The starting design was a 125-residue nanobody that sat against its target, PTS sugar transporter subunit IIA from Lactobacillales, using its CDR2 and CDR3 loops.

Target: MNLKQAFIENDSIRLGLSADTWQEAVQLAVQPLIDSGAVTSAYYDAIIASTEKYGPYYVLMPGMAMPHAEEGRGVTRNAFALVTLTKAVTFSAGKEVSFLLTLAATDPSIHTTVAIP

Starting nanobody: DVQLVESGGGLVQPGGSLRLSCAASGRTSSSDSYGWFRQAPGKEREFVVAINRFGSTNDAVSLEGRFTISRDNAKNTVYLQINSLRPEDTAVYYCASVLSLLGFNPHREDEYDYWGQGTLVTVSS

The two are predicted to dock like this:
């Protein structure tokens, strides 16, 4: 597999998208990972369920979220995707998001701070 | 290693307020995230509130915003302000920490690396 083909097959960055609800924003954020085969749609469902259970715990700072689920359901391999929105979307508790870095880990008990120097 | 020591617990009246402290020492970092948990007699330990390295907070929805976390990086100390105290708030309160975690769920105990020994808060009836 040549380098150009590998980059195309792992297209995980999508900029300037649009969503009206936080559920749509999460769908957009997970979609690159669904398209690449790193996760199934079950991972999207898991993130929605975790958000409903705990609130948007993955909003790390104003404007930025790292969607992920507590169980890692539907994750085939470790991966990330970056999505930006042209207009911020409001999550619960007034948390606004326009920058989404979706994290998928095959074992949700693994701390992500060790994985990225 | 990080050592966490909670203080400020005691006996308080319903409707009162209390501030707990968590002094962190050892290999601490301004990039640490901190959480408060509590365990009432006969119950499982439960999440209260957390603060991440960026200063963003998350609280347990069921606690209705009565619990506020803050941090003072100069003193390596994290605080828990408890307002409108109720008898059901009687518990041992634990401070916990984790270093430089980007994708963690602060509600989950297993995501924290270090734990204090706890401080008892008793709310009289």
């Amino acid at each position: 597999m040549n380098l150009k083909q590998a980059f195309i097959e792992n297209d995980s960055i999508r900029l300037g998208l649009s969503a009206d609800t936080w559920q749509e924003a999460v769908q957009l954020a997970v979609q690159p990972l669904i398209d690449s085969g790193a996760v199934t749609s079950a991972y999207y469902d898991a993130i929605i369920a975790s958000t409903e259970k705990y609130g948007p715990y993955y909003v790390l700072m104003p404007g930025m979220a790292m969607p992920h689920a507590e169980e890692g359901r539907g994750v085939t391999r470790n991966a990330f995707a970056l999505v930006t929105l042209t207009k911020a979307v409001t999550f619960s508790a007034g948390k606004e998001v326009s920058f989404l870095l979706t994290l998928a880990a095959t074992d949700p008990s693994i701390h992500t701070t060790v994985a990225i120097p | 290693d990080v050592q966490l020591v909670e203080s400020g617990g005691g006996l308080v009246q319903p409707g009162g307020s209390l501030r707990l402290s968590c002094a962190a020492s050892g290999r601490t970092s301004s990039s640490d995230s901190y959480g408060w948990f509590r365990q009432a007699p006969g119950k499982e330990r439960e999440f209260v509130v957390a603060i991440n390295r960026f200063g963003s907070t998350n609280d347990a929805v069921s606690l209705e915003g009565r619990f506020t976390i803050s941090r003072d990086n100069a003193k390596n100390t994290v605080y828990l302000q408890i307002n409108s105290l109720r008898p059901e708030d009687t518990a041992v309160y634990y401070c916990a920490s984790v270093l430089s975690l980007l994708g963690f769920n602060p509600h989950r105990e297993d995501e924290y690396d270090y734990w204090g020994q706890g401080t008892l808060v008793t709310v009289s009836s």

Every structure and binding effect here was computed, not measured. Numbering is sequential along each chain, not an antibody scheme.

CDR2 hydrogen-bonded to the backbone of target Leu60 through Asn52 and Ser56, while its Phe54 lay against target Leu60 and Met61. CDR3 reached target Tyr54, Tyr57 and Met66. Each mutant was built on and compared with the best design so far, called the reference.

Ser56Thr + Asn58Phe changed a serine bonded to target Leu60 and an asparagine that touched target Tyr57 and bonded to target Lys95. Set against the start, its predicted binding was superior, making it the reference. Thr56 kept the bond and added packing against that leucine, while Phe58 kept only the tyrosine contact. Extra nonpolar surface probably outweighed the lost bond.

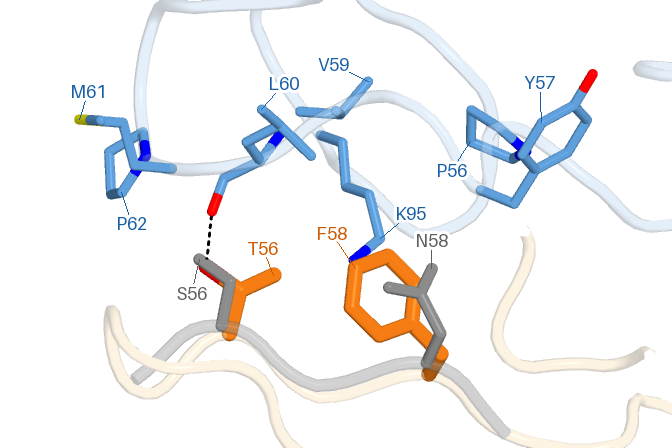
Ser56Thr + Asn58Phe near target Tyr57, Leu60 and Lys95, with old side chains gray, new ones orange and target residues blue. Throughout, dashed lines are the polar contacts of just the one model drawn; only those that persist from model to model count as bonds in the text.

Arg53Trp + Leu102Ile replaced an arginine without steady contacts and a leucine touching target Leu60, Met66, Val114 and Ile116. Here was the deal: modelled binding was about the same, so the reference stayed. Trp53 reached target Met61 and Ile116, and Ile102 traded target Leu60 for Phe80. Contacts lost by binder Phe54 and Arg108 may have offset the gains.

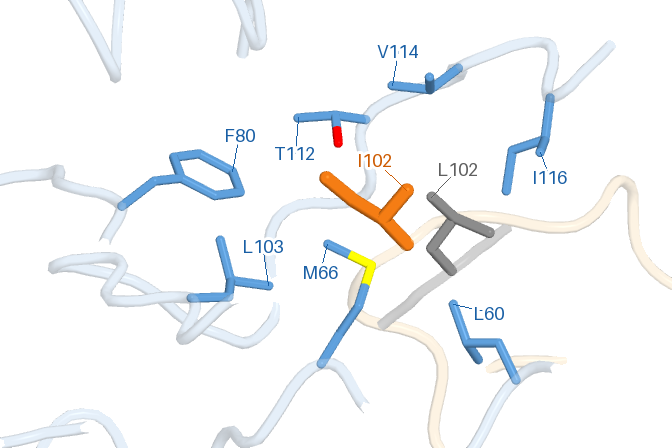
Leu102Ile among target Met66, Phe80, Val114 and Ile116.

Asn52Tyr + Phe104Gln + Asn105Ile altered, respectively, a bond to target Leu60, a glancing contact with target Tyr57 and His68, and contacts with target Tyr54, Tyr57 and Glu70. My read of the prediction was a loss in affinity. Tyr52 bonded to target Tyr57's backbone instead, and Ile105 lacked the asparagine's hydrogen bond to target Glu70. Gln104's backbone bond to target His68 apparently did not compensate.

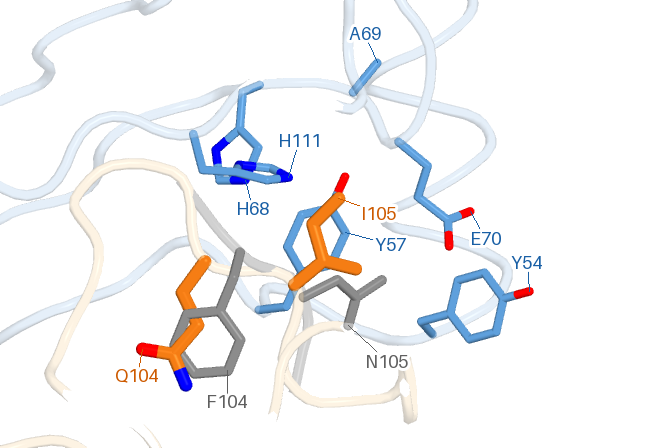
Phe104Gln + Asn105Ile beside target His68, Glu70 and His111.

Phe54Gln + Thr56Ser + Phe58Gly removed rings lying against target Leu60, Met61, Ile116 and Tyr57, plus a methyl group beside that leucine. Computed binding suffered badly. Gln54 retained only target Met61, Ser56 bonded to target Val59's backbone, and Gly58 hardly reached the target. Stripping so much hydrophobic surface was the likely cost.

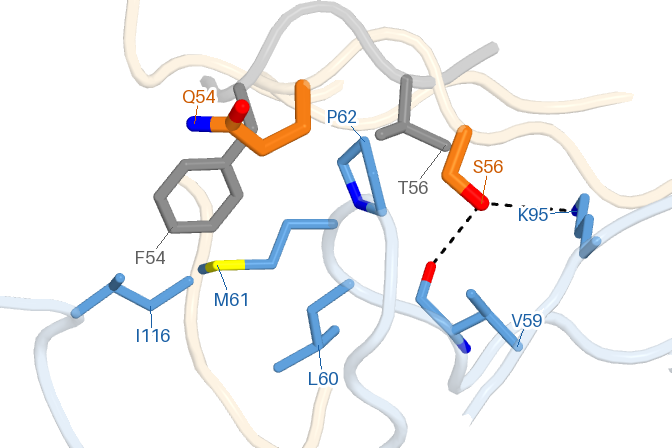
Phe54Gln + Thr56Ser near target Val59, Leu60 and Met61.

Leu101Ser + Leu102Ile + Pro106Leu changed residues touching, in order, target Thr112, the target's hydrophobic patch around Met66, and target Tyr57. With these included, the binder was predicted to outbind the reference, and replaced it. Ser101 and Leu106 made no steady contacts, and Ile102 kept only target Ile116. However, the pose shifted, and binder Phe104 gained target Leu60 and Met66. Better seating of that ring may explain the gain, though no single mutation can be credited.

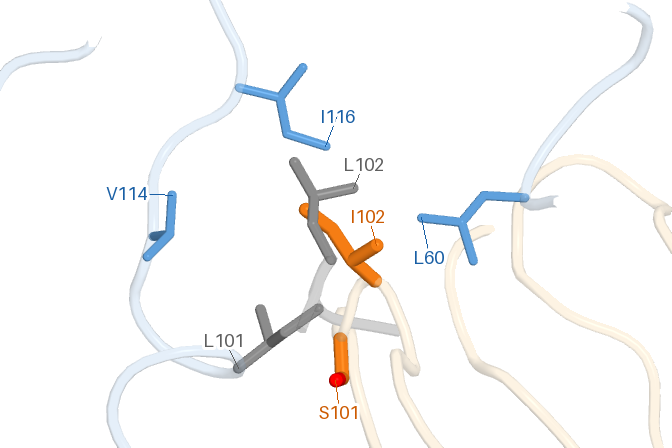
Leu101Ser + Leu102Ile near target Leu60, Val114 and Ile116, with the old binder overlaid on the new pose.

Phe54Tyr + Phe58Ile + His107Val replaced rings touching target Met61 and Tyr57, and a histidine hydrogen-bonded to target Glu70. Next to the reference, it bound far worse in the model. Tyr54 and Ile58 of the binder kept their partners, but Val107 lost the glutamate while still touching target Tyr54 and Tyr57. That missing polar contact probably contributed.

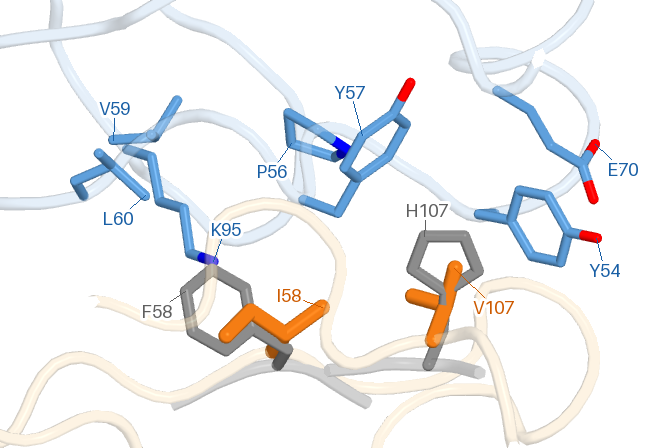
Phe58Ile + His107Val beside target Tyr54, Tyr57 and Glu70.

Asn52Val + Thr56Phe + Arg108Asn changed both side chains bonded to target Leu60's backbone and an arginine salt-bridged to target Glu70. Against the reference, predicted binding proved inferior. Val52 and Phe56 offered packing without those bonds, and Asn108 made a neutral hydrogen bond to the glutamate. Added bulk seemed a poor substitute for matched polar groups.

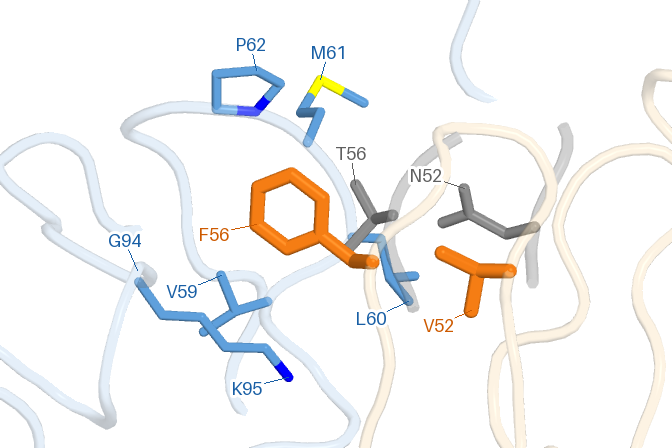
Asn52Val + Thr56Phe along target Val59, Leu60, Met61 and Pro62.

Asn105Pro + His107Tyr swapped the hydrogen-bond partners of target His68 and Glu70. The deal here was weaker predicted binding. Both new residues touched target Tyr57, but neither bond survived, and binder Phe104 lost contacts too. Proline may have bent the loop enough to disturb its neighbor.

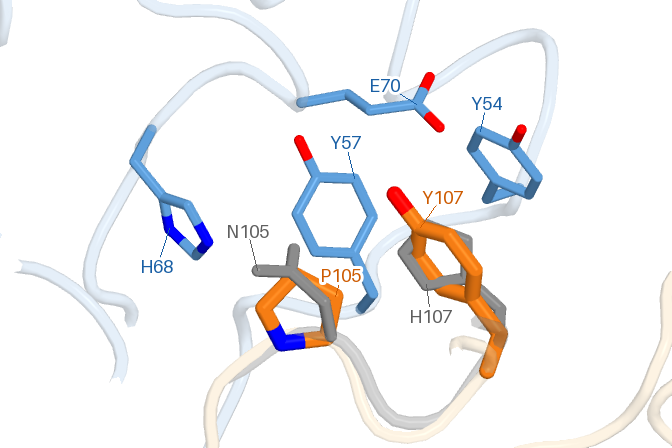
Asn105Pro + His107Tyr near target Tyr57, His68 and Glu70.

Asn52Asp + Phe104Tyr altered the amide bonded to target Leu60 and the ring nestled among target Leu60, Met66, His68, Leu103, His111 and Thr112. I read the prediction as a large loss in affinity. Asp52 and binder Thr56 both lacked the backbone bond, and Tyr104 touched less of the pocket. Charged aspartate cannot donate to a carbonyl, and the added hydroxyl probably suited the greasy pocket poorly.

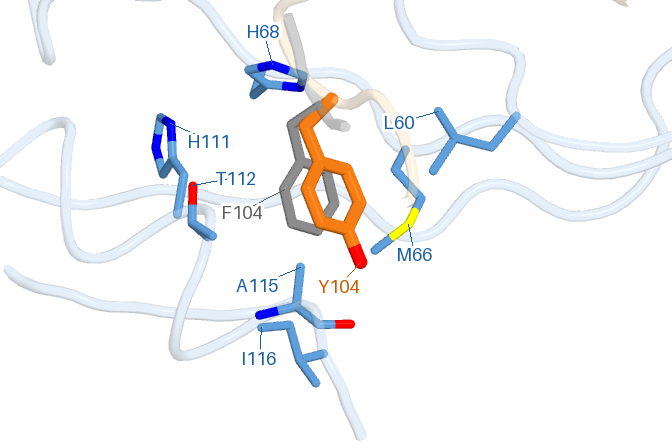
Phe104Tyr among target Leu60, Met66, His68 and His111.

Asn105Thr + His107Ile again changed the residues bonded to target His68 and Glu70. On this pair, modelled binding suffered. Thr105 preserved its bond, but Ile107 lost the glutamate and binder Arg108 lost its salt bridge, suggesting that target Glu70 needed polar partners.

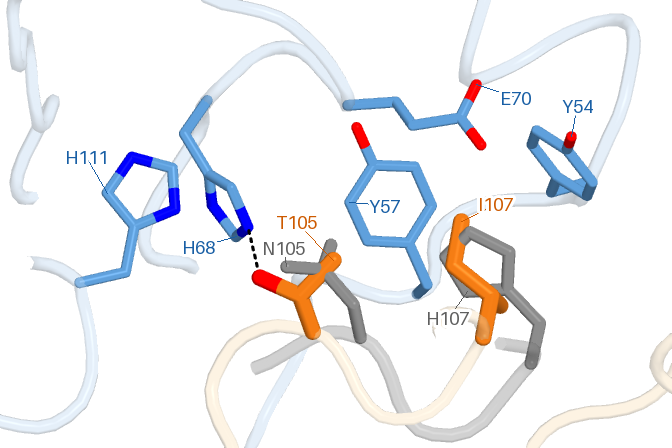
Asn105Thr + His107Ile beside target Tyr54, His68 and Glu70.

Asn52Tyr + Thr57Asn replaced residues bonded to target Leu60 and Lys95. With both included, the binder was expected to fall far short of the reference. Asn57 kept its backbone bond to the lysine, while Tyr52 touched the leucine but bonded to target Tyr57's backbone. That switch made position 52 the likelier cause.

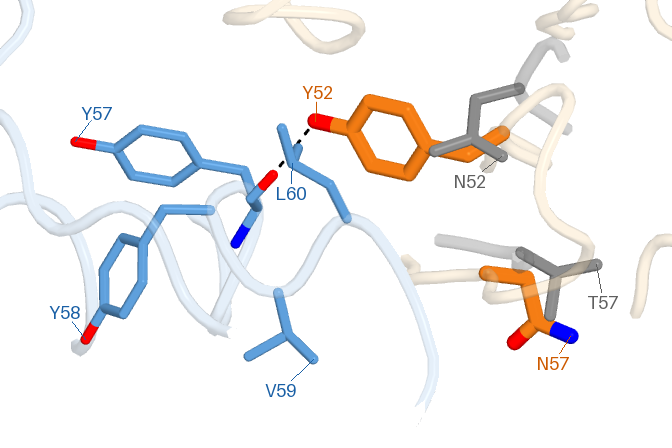
Asn52Tyr + Thr57Asn near target Tyr57, Val59 and Leu60.

Phe58Trp + Phe104Ile + Asn105Lys changed the ring on target Tyr57, the ring in the target's Met66 pocket, and a partner of target His68. Beside the reference, it was predicted to bind much worse. Trp58 gained bonds to the target backbone, but Ile104 lost target Met66, Leu103 and Thr112, and neither it nor Lys105 bonded to the histidine. The CDR3 losses probably dominated.

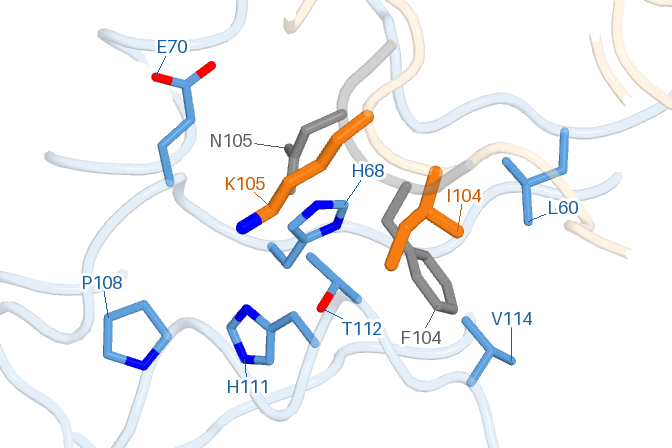
Phe104Ile + Asn105Lys near target Leu60, His68 and His111.

Thr56Tyr + Ile102Tyr replaced a threonine bonded to target Leu60 and an isoleucine touching target Ile116. Compared with the reference, computed binding was inferior. Tyr56 spread across target Val59 through Pro62 without the bond, and Tyr102 moved to target Met61. Broader contact apparently could not repay those losses.

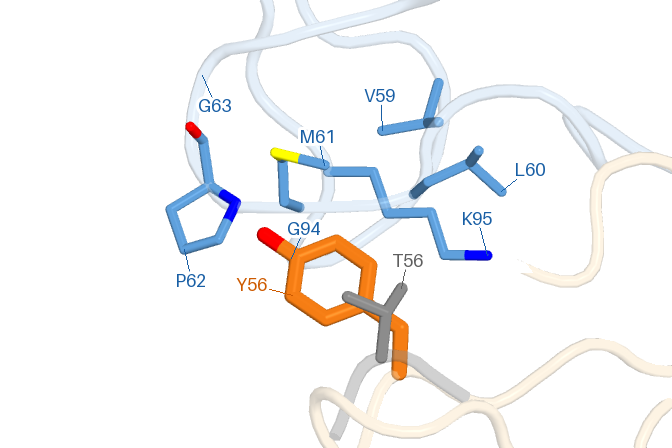
Thr56Tyr along target Val59, Leu60, Pro62 and Lys95.

Thr56Trp + Asp59Met + Phe104Leu changed that same threonine, an aspartate grazing target Tyr54, and the pocket ring. Here was how it went: far weaker predicted binding. Trp56 bonded to target Val59's backbone instead, Met59 found no steady partner, and Leu104 lost target Leu60, Met66 and Thr112. Leucine probably underfilled the pocket.

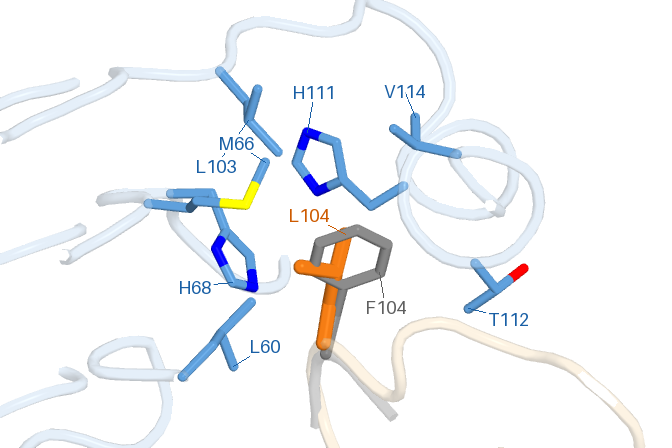
Phe104Leu among target Met66, His68, Leu103 and His111.

Asn52Val + Phe54Val + Phe104Leu altered the partners of target Leu60, Met61 and the Met66 pocket. My read was a steep drop in predicted affinity. Val54 still touched target Met61, but both bonds to target Leu60 disappeared and Leu104 missed target Met66 and Leu103. Both loops seemed to have loosened together.

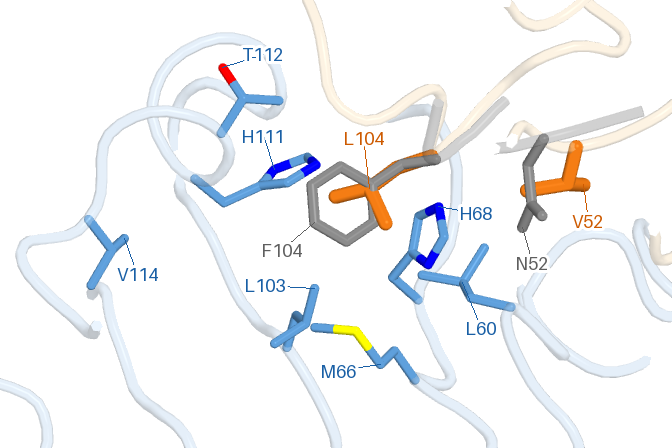
Asn52Val + Phe104Leu near target Leu60, Met66 and His68.

Arg53Trp + Thr56Ser + Val98Leu changed two residues without steady contacts and the threonine bonded to target Leu60. On this combination, predicted binding improved, and it became the reference. Trp53 covered target Leu60, Met61 and Ile116, while Ser56 bonded to target Lys95 and the backbone of target Val59. Leu98 made no steady contact to explain any contribution. The tryptophan plausibly helped, but it was never tested alone and had brought no net gain alongside Leu102Ile in the earlier pose.

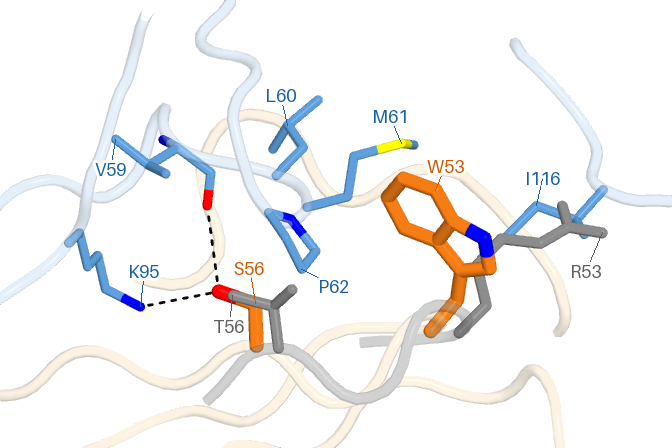
Arg53Trp + Thr56Ser beside target Val59, Met61, Lys95 and Ile116.

That mutant was the best overall, predicted to bind far better than the start. It carried Arg53Trp + Asn58Phe + Val98Leu + Leu101Ser + Leu102Ile + Pro106Leu, with position 56 back to serine.

Final nanobody: DVQLVESGGGLVQPGGSLRLSCAASGRTSSSDSYGWFRQAPGKEREFVVAINWFGSTFDAVSLEGRFTISRDNAKNTVYLQINSLRPEDTAVYYCASLLSSIGFNLHREDEYDYWGQGTLVTVSS

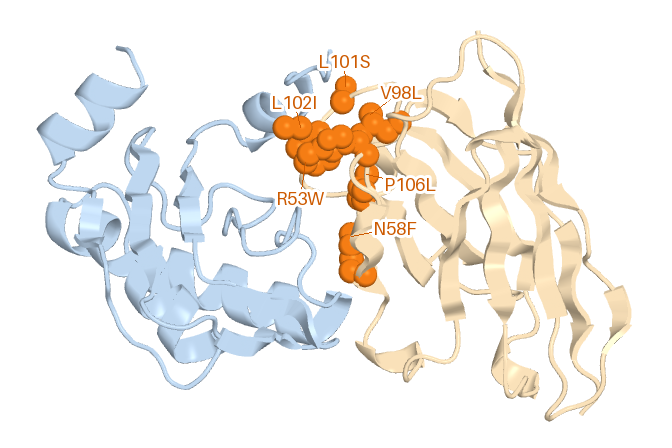
The final complex, with the target pale blue, the binder pale orange and side chains differing from the start as orange spheres.

Since mutations always came in groups, the preferences at each position are inferences. In CDR2, the predictions favored Asn52 bonding to target Leu60's backbone and a small hydroxyl residue at 56. Around them, binder Trp53, Phe54 and Phe58 supplied aromatic cover for the target loop from Tyr57 to Pro62. In CDR3, they favored Phe104 in the target's Met66 pocket, an aliphatic residue at 102 beside target Ile116, and polar Asn105, His107 and Arg108 facing target His68 and Glu70. They disfavored aromatics at 56, nonpolar replacements at 105 or 107, and every combination that replaced binder Asn52, Phe54, Phe58, Phe104 or His107, even when it added contacts elsewhere.